Researcher: The target is an HPt domain-containing protein from the Bacteroidota/Chlorobiota group: MKLPEDPFIRELLPEFVDTWIQDIGAQFNALIEAKNWDDLYRFGHTLKGSCFQFGLDNIAAQGIELMGYAKEHDLDNAFKMGDILRNSFVEIKTELENNPDFK

The starting design is a nanobody: QVQLVESGGGLVQAGGSLRLSCAASGRTSSIHVMGWFRQAQGKEREFVATIYLSSGRTYYTNSVKGRFTISRDDATNTVYLQMNSLKPEDTAIYYCAASTLPGFGILYDPLDYAYWGQGTQVTVSS

Predicted structure:
Amino acid sequence: MKLPEDPFIRELLPEFVDTWIQDIGAQFNALIEAKNWDDLYRFGHTLKGSCFQFGLDNIAAQGIELMGYAKEHDLDNAFKMGDILRNSFVEIKTELENNPDFK
Amino acid sequence: QVQLVESGGGLVQAGGSLRLSCAASGRTSSIHVMGWFRQAQGKEREFVATIYLSSGRTYYTNSVKGRFTISRDDATNTVYLQMNSLKPEDTAIYYCAASTLPGFGILYDPLDYAYWGQGTQVTVSS
Repeated sequence: MKLPEDPFIRELLPEFVDTWIQDIGAQFNALIEAKNWDDLYRFGHTLKGSCFQFGLDNIAAQGIELMGYAKEHDLDNAFKMGDILRNSFVEIKTELENNPDFK
Repeated sequence: QVQLVESGGGLVQAGGSLRLSCAASGRTSSIHVMGWFRQAQGKEREFVATIYLSSGRTYYTNSVKGRFTISRDDATNTVYLQMNSLKPEDTAIYYCAASTLPGFGILYDPLDYAYWGQGTQVTVSS
């Protein structure tokens, strides 16, 4: 994974990652269980926009996939995105913890 | 459910100041981000400012940086927009919005916000 070069974005990246891991853990399965397609679409849209801003293009692409699954009411594939998204952010978190440029 | 009520709009001369308020009620503990958008007549609703309630971090659209300040009062679940050095192009209906999703970064798209107030008119005369 390539880390962002912008010092402002780099400063925010650890909190960004921690916040998303927490929100995926707290909210995603509830949205799936409720079949809340509007909020699942919004979840994917926010992932896409925010992750592009932070240079996390692979996760932004996962957000786009989730938007598609929400639009199509594709429950099975939307459900699988929970672990995919969480694991993607955990991988970023691990890389940040091993990078001397971050605390 | 979350309800948002804006207040503080009005008519002001160019160069003047206004402070908008947005009181949140209902299940406010689920709100992660609050923001202000504005819509001038005949235009699309556009991003003005956001505040992340956990960290206090703020973001602004370029045209208001240095003039507008978004802030919060956690005790009253109220978010403010202090608007200084107002210009006629700031004339718009100002909407408060809230998101229960993380959206950390700049949430400049209205689609990222599930809850909206009814809006308050700001008119800046030249």

How does it sit?

Modeller: Mostly with its CDR3 loop against the target's helices. Numbering each chain sequentially, binder L101 rests on target R42 and F43, P102 on T19, W20 and D23, and F104 on E15 and F16. Binder D109 and D112 hydrogen-bond to target H45, with D112 also reaching T46. CDR1 and CDR2 add contacts with target D23, L12 and F8. Every structure and outcome here comes from prediction, with no lab measurement. Each round is compared with the best design so far, the reference.

Researcher: Which way does predicted affinity move with L to R at position 101 and L to N at position 111?

Modeller: Sharply downward, and no reliable pose emerges. The leucines lay against target R42, F43 and H45. Arginine may be repelled by R42, and asparagine offers less greasy surface, but either swap could be responsible.

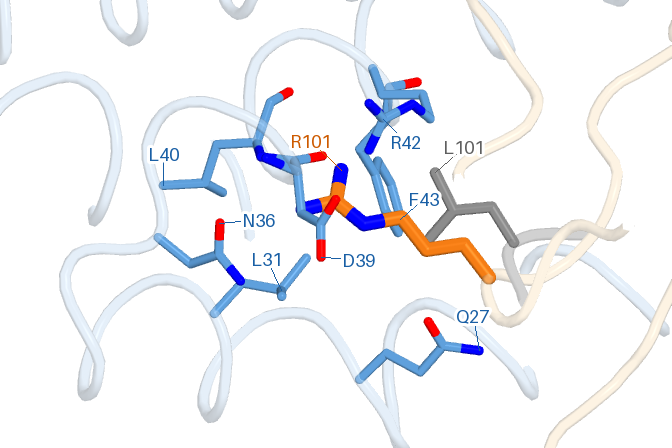
L to R at position 101, overlaid on the earlier pose near target R42 and F43, with old side chains gray, new ones orange and the target blue. In every panel, a dashed line is a polar contact in that particular model; the description keeps to bonds found in a majority of the models.

Researcher: Rate Y to L at position 108 with A to K at position 114.

Modeller: Beneficial, the predictions say, so this becomes the reference. Alanine touched only target R42, whereas lysine also reaches D39 and forms a salt bridge, a likely source of the gain. Position 108 goes from grazing target Q53 to no lasting contact.

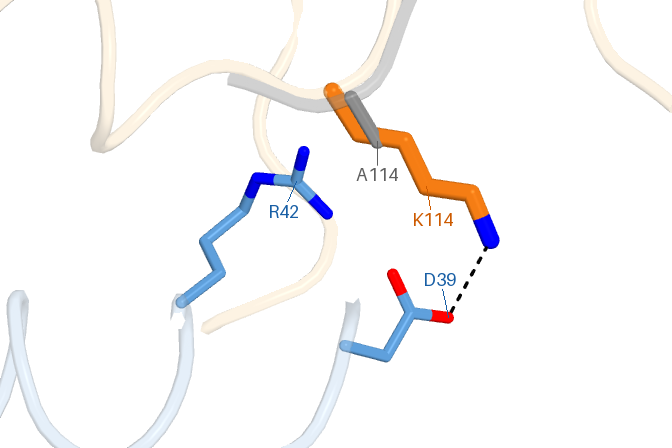
A to K at position 114, with target D39 and R42.

Researcher: Tell me if S to Y at position 55 with L to V at position 101 compromises predicted binding.

Modeller: Yes, it does. In CDR2, tyrosine hydrogen-bonds to target E15, which serine hardly reached. But the shorter valine trades target R42 for W20, and binder T100 loses its backbone hydrogen bond to target Q27. A shifted loop may outweigh the new bond.

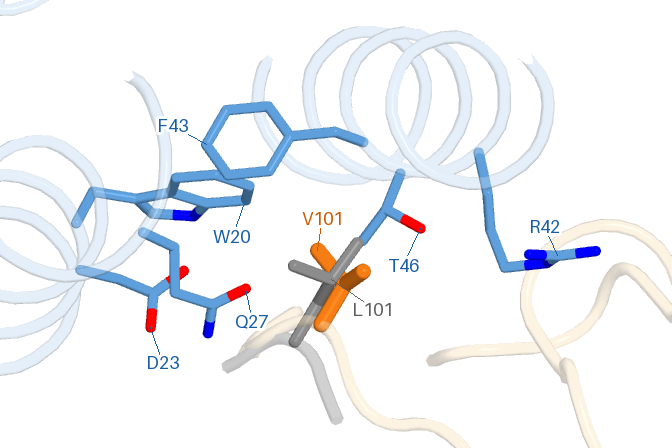
L to V at position 101, with target W20, R42, F43 and T46.

Researcher: Do V to T at position 33 and K to A at position 114 render the binder less effective?

Modeller: Yes, less effective in the model. Position 33, in CDR1, has no consistent target contact either way. Alanine gives up the salt bridge to target D39, and binder L101 slips off target T46. That supports a role for the lysine, though threonine could matter indirectly.

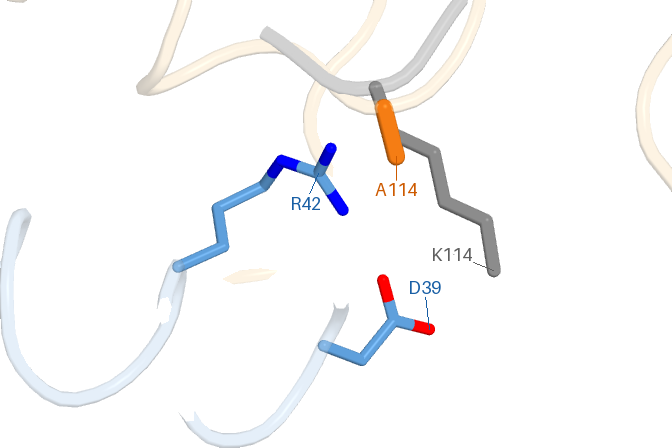
K to A at position 114, with target D39 and R42.

Researcher: Is I to L at position 106 with L to F at position 107 likely to strengthen binding?

Modeller: No, it is predicted to weaken it. Phenylalanine leans more fully on target T46, while position 106 exchanges its backbone hydrogen bond to target Q53 for packing. Binder L101 moves from target F43 and T46 to D39, and binder T100 releases target Q27. Despite some new contacts, the loop seems to settle less favorably.

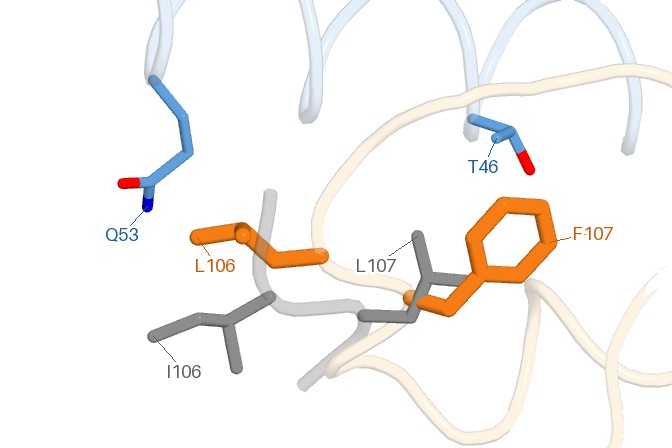
I to L at position 106 and L to F at position 107, with target T46 and Q53.

Researcher: What's the predicted effect of P to I at position 102 and D to I at position 112?

Modeller: Negative, and strongly so, leaving the pose uncertain. Proline sat on target T19, W20 and D23, and aspartate hydrogen-bonded to target H45 and T46. Isoleucine's side chain cannot make those bonds, a plausible cost, although the proline change may contribute.

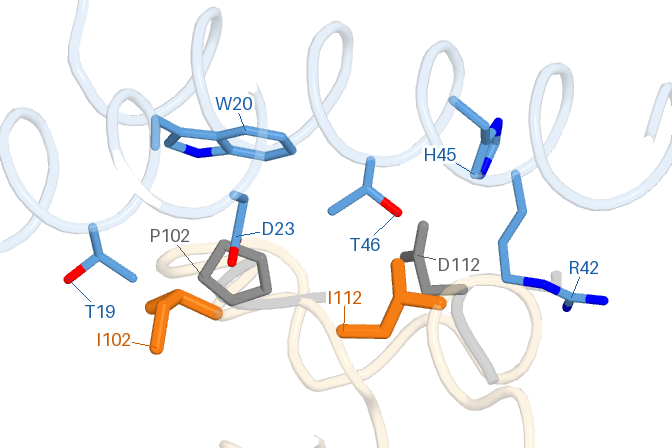
P to I at position 102 and D to I at position 112, with target W20, D23, H45 and T46.

Researcher: Where does predicted affinity go with I to R at position 106 and Y to V at position 113?

Modeller: Downward. Arginine keeps the backbone bond to target Q53 and adds a salt bridge to D6. Position 113 only brushes target R42, before and after. However, binder D109 and L111 lose their hydrogen bonds to target H45 and R42, so the new charge pair comes with losses elsewhere.

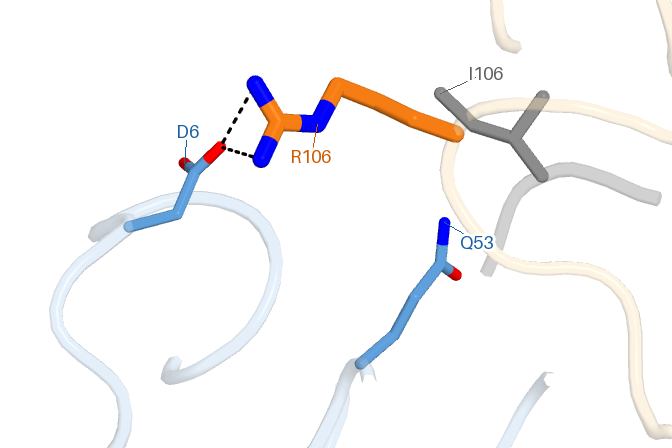
I to R at position 106, with target D6 and Q53.

Researcher: How would you rate I to V at position 106 with Y to A at position 113?

Modeller: Harmful, going by the prediction. Valine retains the bond to target Q53 and packs against it and F54, but binder L101 leaves target R42, and binder F104 leaves target E15 and F16. Alanine still just skims R42. Both replacements of Y113 accompany distant losses, so it may brace the loop, though position 106 changes each time too.

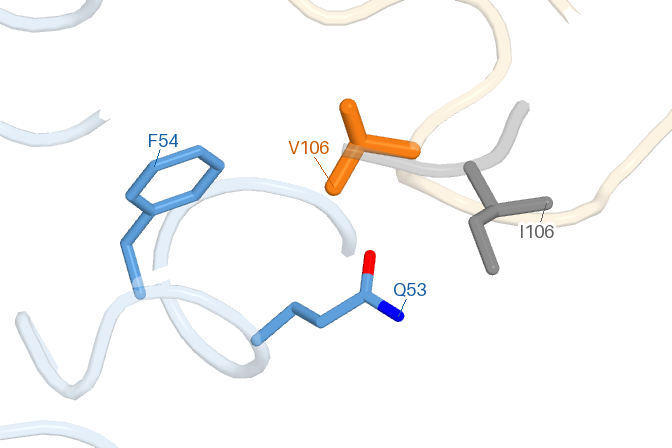
I to V at position 106, with target Q53 and F54.

Researcher: Tell me whether G to R at position 105 with D to G at position 109 compromises binding.

Modeller: Yes, severely in the prediction, with no dependable pose. Glycine at 105 lightly touched target Q53 and F54, where arginine may fit poorly. Glycine at 109 removes the side chain that hydrogen-bonded to target H45. The two effects can't be separated.

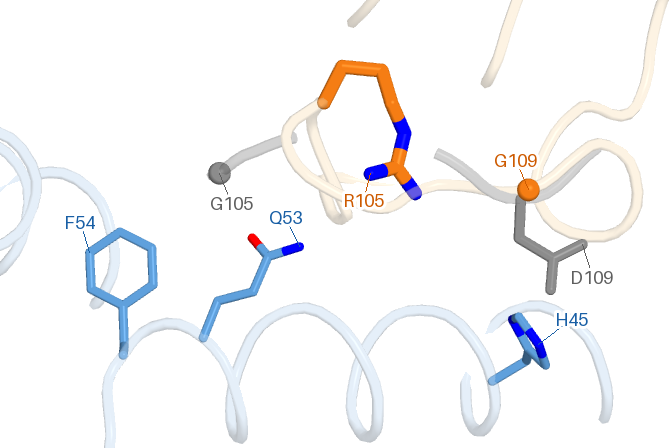
G to R at position 105 and D to G at position 109, overlaid on the earlier pose near target H45, Q53 and F54.

Researcher: Do I to L at position 106 and K to T at position 114 make the binder less effective?

Modeller: Yes, the model rates it far less effective and can't place it with confidence. Isoleucine's backbone bonded to target Q53, and threonine cannot replace lysine's salt bridge to target D39. Leucine at 106 keeps a pose in an earlier pairing, so losing the lysine may compound the trouble.

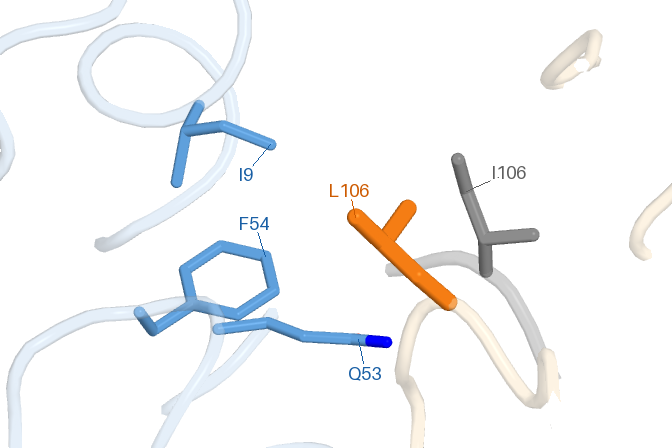
I to L at position 106, with target I9, Q53 and F54.

Researcher: Are L to N at position 111 and D to G at position 112 likely to strengthen binding?

Modeller: No, predicted binding weakens greatly and the pose is unresolved. Leucine covered target H45 and bonded through its backbone to R42, while aspartate bonded to H45 and T46. Changing both probably undoes the hold on this helix.

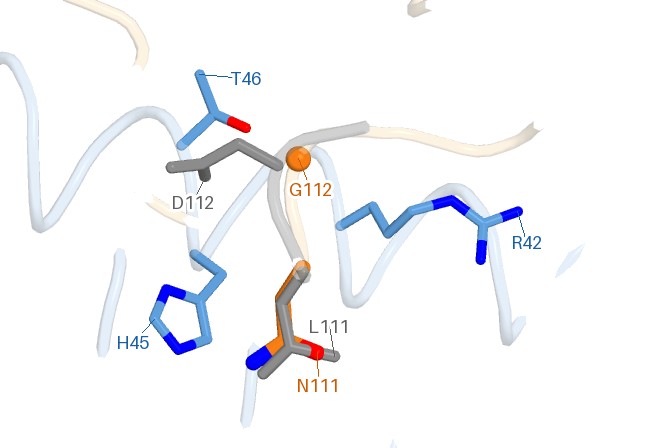
L to N at position 111 and D to G at position 112, with target R42, H45 and T46.

Researcher: A verdict on the predicted effect of F to K at position 104 and G to I at position 105?

Modeller: Negative. In the reference, phenylalanine spans target E15, F16, T19 and F54. Lysine keeps only E15, with a salt bridge. Isoleucine adds packing on target I9, Q53 and F54, where glycine made little contact. These gains may not repay the lost coverage, but the contacts don't settle it.

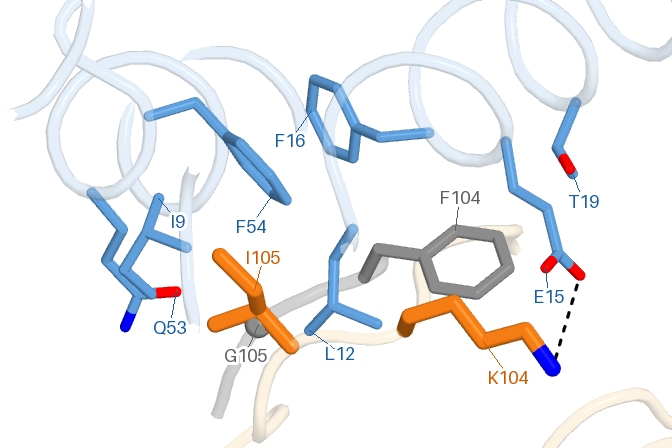
F to K at position 104 and G to I at position 105, with target E15, F16, Q53 and F54.

Researcher: Which direction does predicted affinity take with G to L at both position 103 and position 105?

Modeller: Steeply downward, with no trustworthy pose. Binder G103 lay close to target W20, T46 and S50, and G105 to target Q53 and F54. Two leucines alongside binder F104 may crowd the site or prevent a turn that glycine allows.

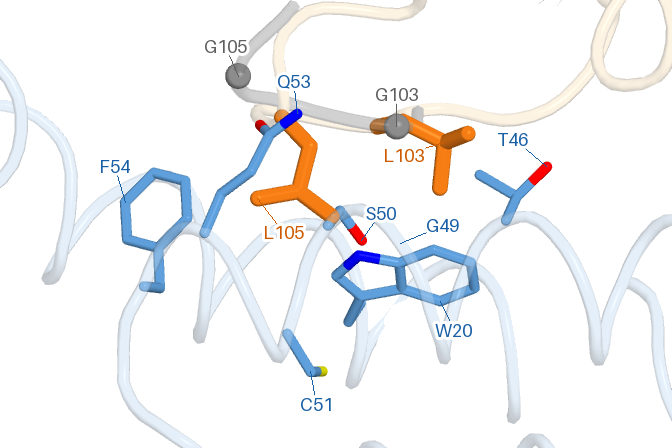
G to L at positions 103 and 105, overlaid on the earlier pose near target W20, S50 and F54.

Researcher: Rate P to R at position 102 with F to G at position 104.

Modeller: Highly beneficial by prediction, making it the new reference. Arginine leaves target W20, keeps T19, and gains a salt bridge and backbone hydrogen bond to D23. Glycine surrenders most of phenylalanine's packing, and binder L101 shifts from target R42 to D23. A more flexible loop may help arginine meet that acid, though neither swap is tested alone.

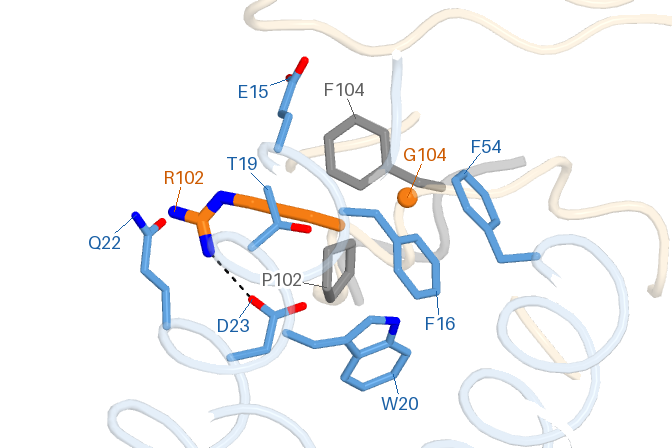
P to R at position 102 and F to G at position 104, with target F16, T19, W20 and D23.

Researcher: Tell me if G to A at position 103 with L to W at position 111 compromises binding.

Modeller: Yes, computed binding suffers. In this reference, the glycine's backbone hydrogen-bonds to target W20 and S50. Alanine loses both bonds, instead pressing on W20 and bonding to target D23. Tryptophan repeats leucine's contacts with target R42 and H45, so suspicion falls on the added methyl at 103.

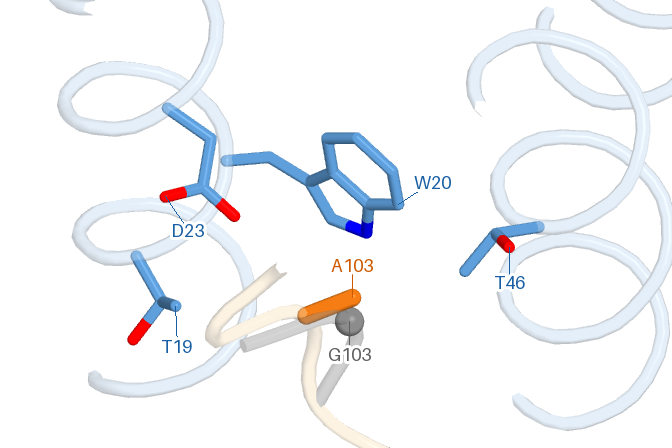
G to A at position 103, with target W20 and D23.

Researcher: Do G to E at position 103 and L to N at position 111 leave the binder less effective?

Modeller: Yes, far less in the prediction, and no clear pose survives. Glutamate brings bulk and charge to where glycine nestled against target W20 and S50. Asparagine again replaces the leucine on target H45. It has accompanied a lost pose each time, so glutamate can't take all the blame.

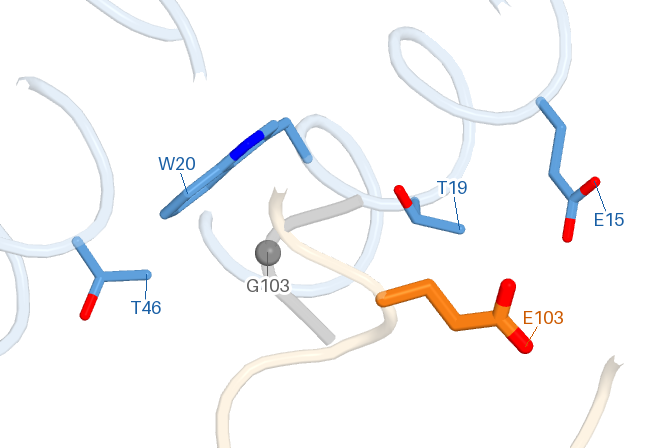
G to E at position 103, overlaid on the earlier pose near target T19, W20 and T46.

Researcher: Is Y to S at position 52 with G to L at position 105 likely to strengthen binding?

Modeller: Yes, that is the prediction, and it becomes the reference. Where glycine made only glancing contacts, leucine packs against target L12, E15 and F16. Position 52, in CDR2, has no stable contact either way, but binder R57 gains target L12. Binder L101 loses target D23, and I106 its bond to target Q53. Unlike before, this leucine follows two glycines, and may fill space vacated by F104.

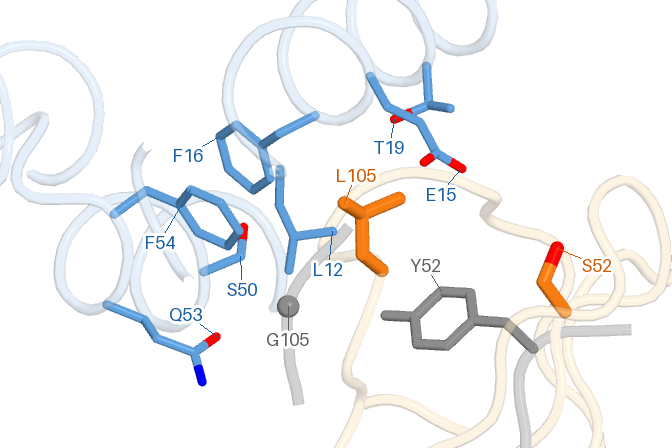
G to L at position 105 and Y to S at position 52, with target L12, E15 and F16.

Researcher: What do L to G at position 105 and K to A at position 114 do to predicted binding?

Modeller: Negative, by a wide margin. The packing on target L12, E15 and F16 and the salt bridge to D39 both disappear. Binder L101 regains target D23, and binder G104 bonds to target T19, which apparently cannot make up for losing both anchors.

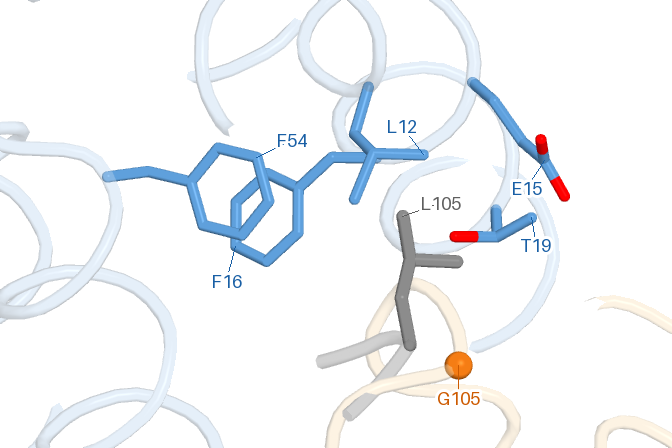
L to G at position 105, with target L12, E15 and F16.

Researcher: Which design comes out best overall?

Modeller: The one carrying S52, R102, G104, L105, L108 and K114, with a confidently modelled interface and far better predicted binding than the start: QVQLVESGGGLVQAGGSLRLSCAASGRTSSIHVMGWFRQAQGKEREFVATISLSSGRTYYTNSVKGRFTISRDDATNTVYLQMNSLKPEDTAIYYCAASTLRGGLILLDPLDYKYWGQGTQVTVSS

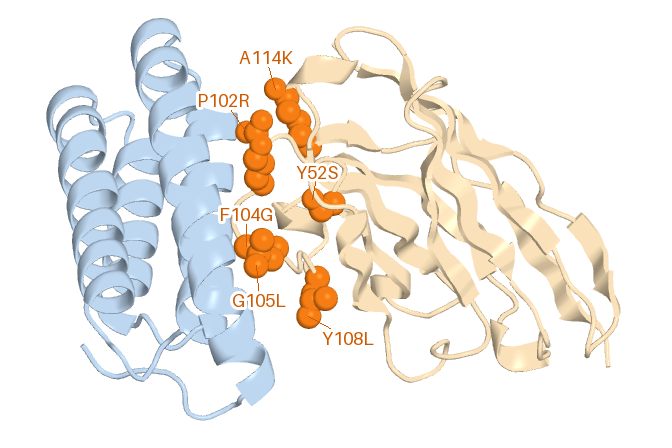
The whole final complex, with the target pale blue, the binder pale orange and the changed side chains as orange spheres.

Researcher: So what does this target want from a binder?

Modeller: The predictions favor a CDR3 that pairs charges with the target's acids and covers its hydrophobic patches. That means arginine at 102 for target D23 and lysine at 114 for target D39, with binder R57 meeting target E15. Leucines suit 101 on target F43 and T46, 105 on target L12 and F16, and 111 on target H45, while binder I106 ends up on target F8. Aspartates at 109 and 112 supply hydrogen bonds to target H45 and T46, and glycines at 103 and 104 probably give the loop room.

With the caution that swaps always come in pairs, the predictions disfavor any side chain at 103, asparagine at 111, and removing those aspartates or the lysine. They also disfavor gaining a contact at the cost of the loop's existing hold.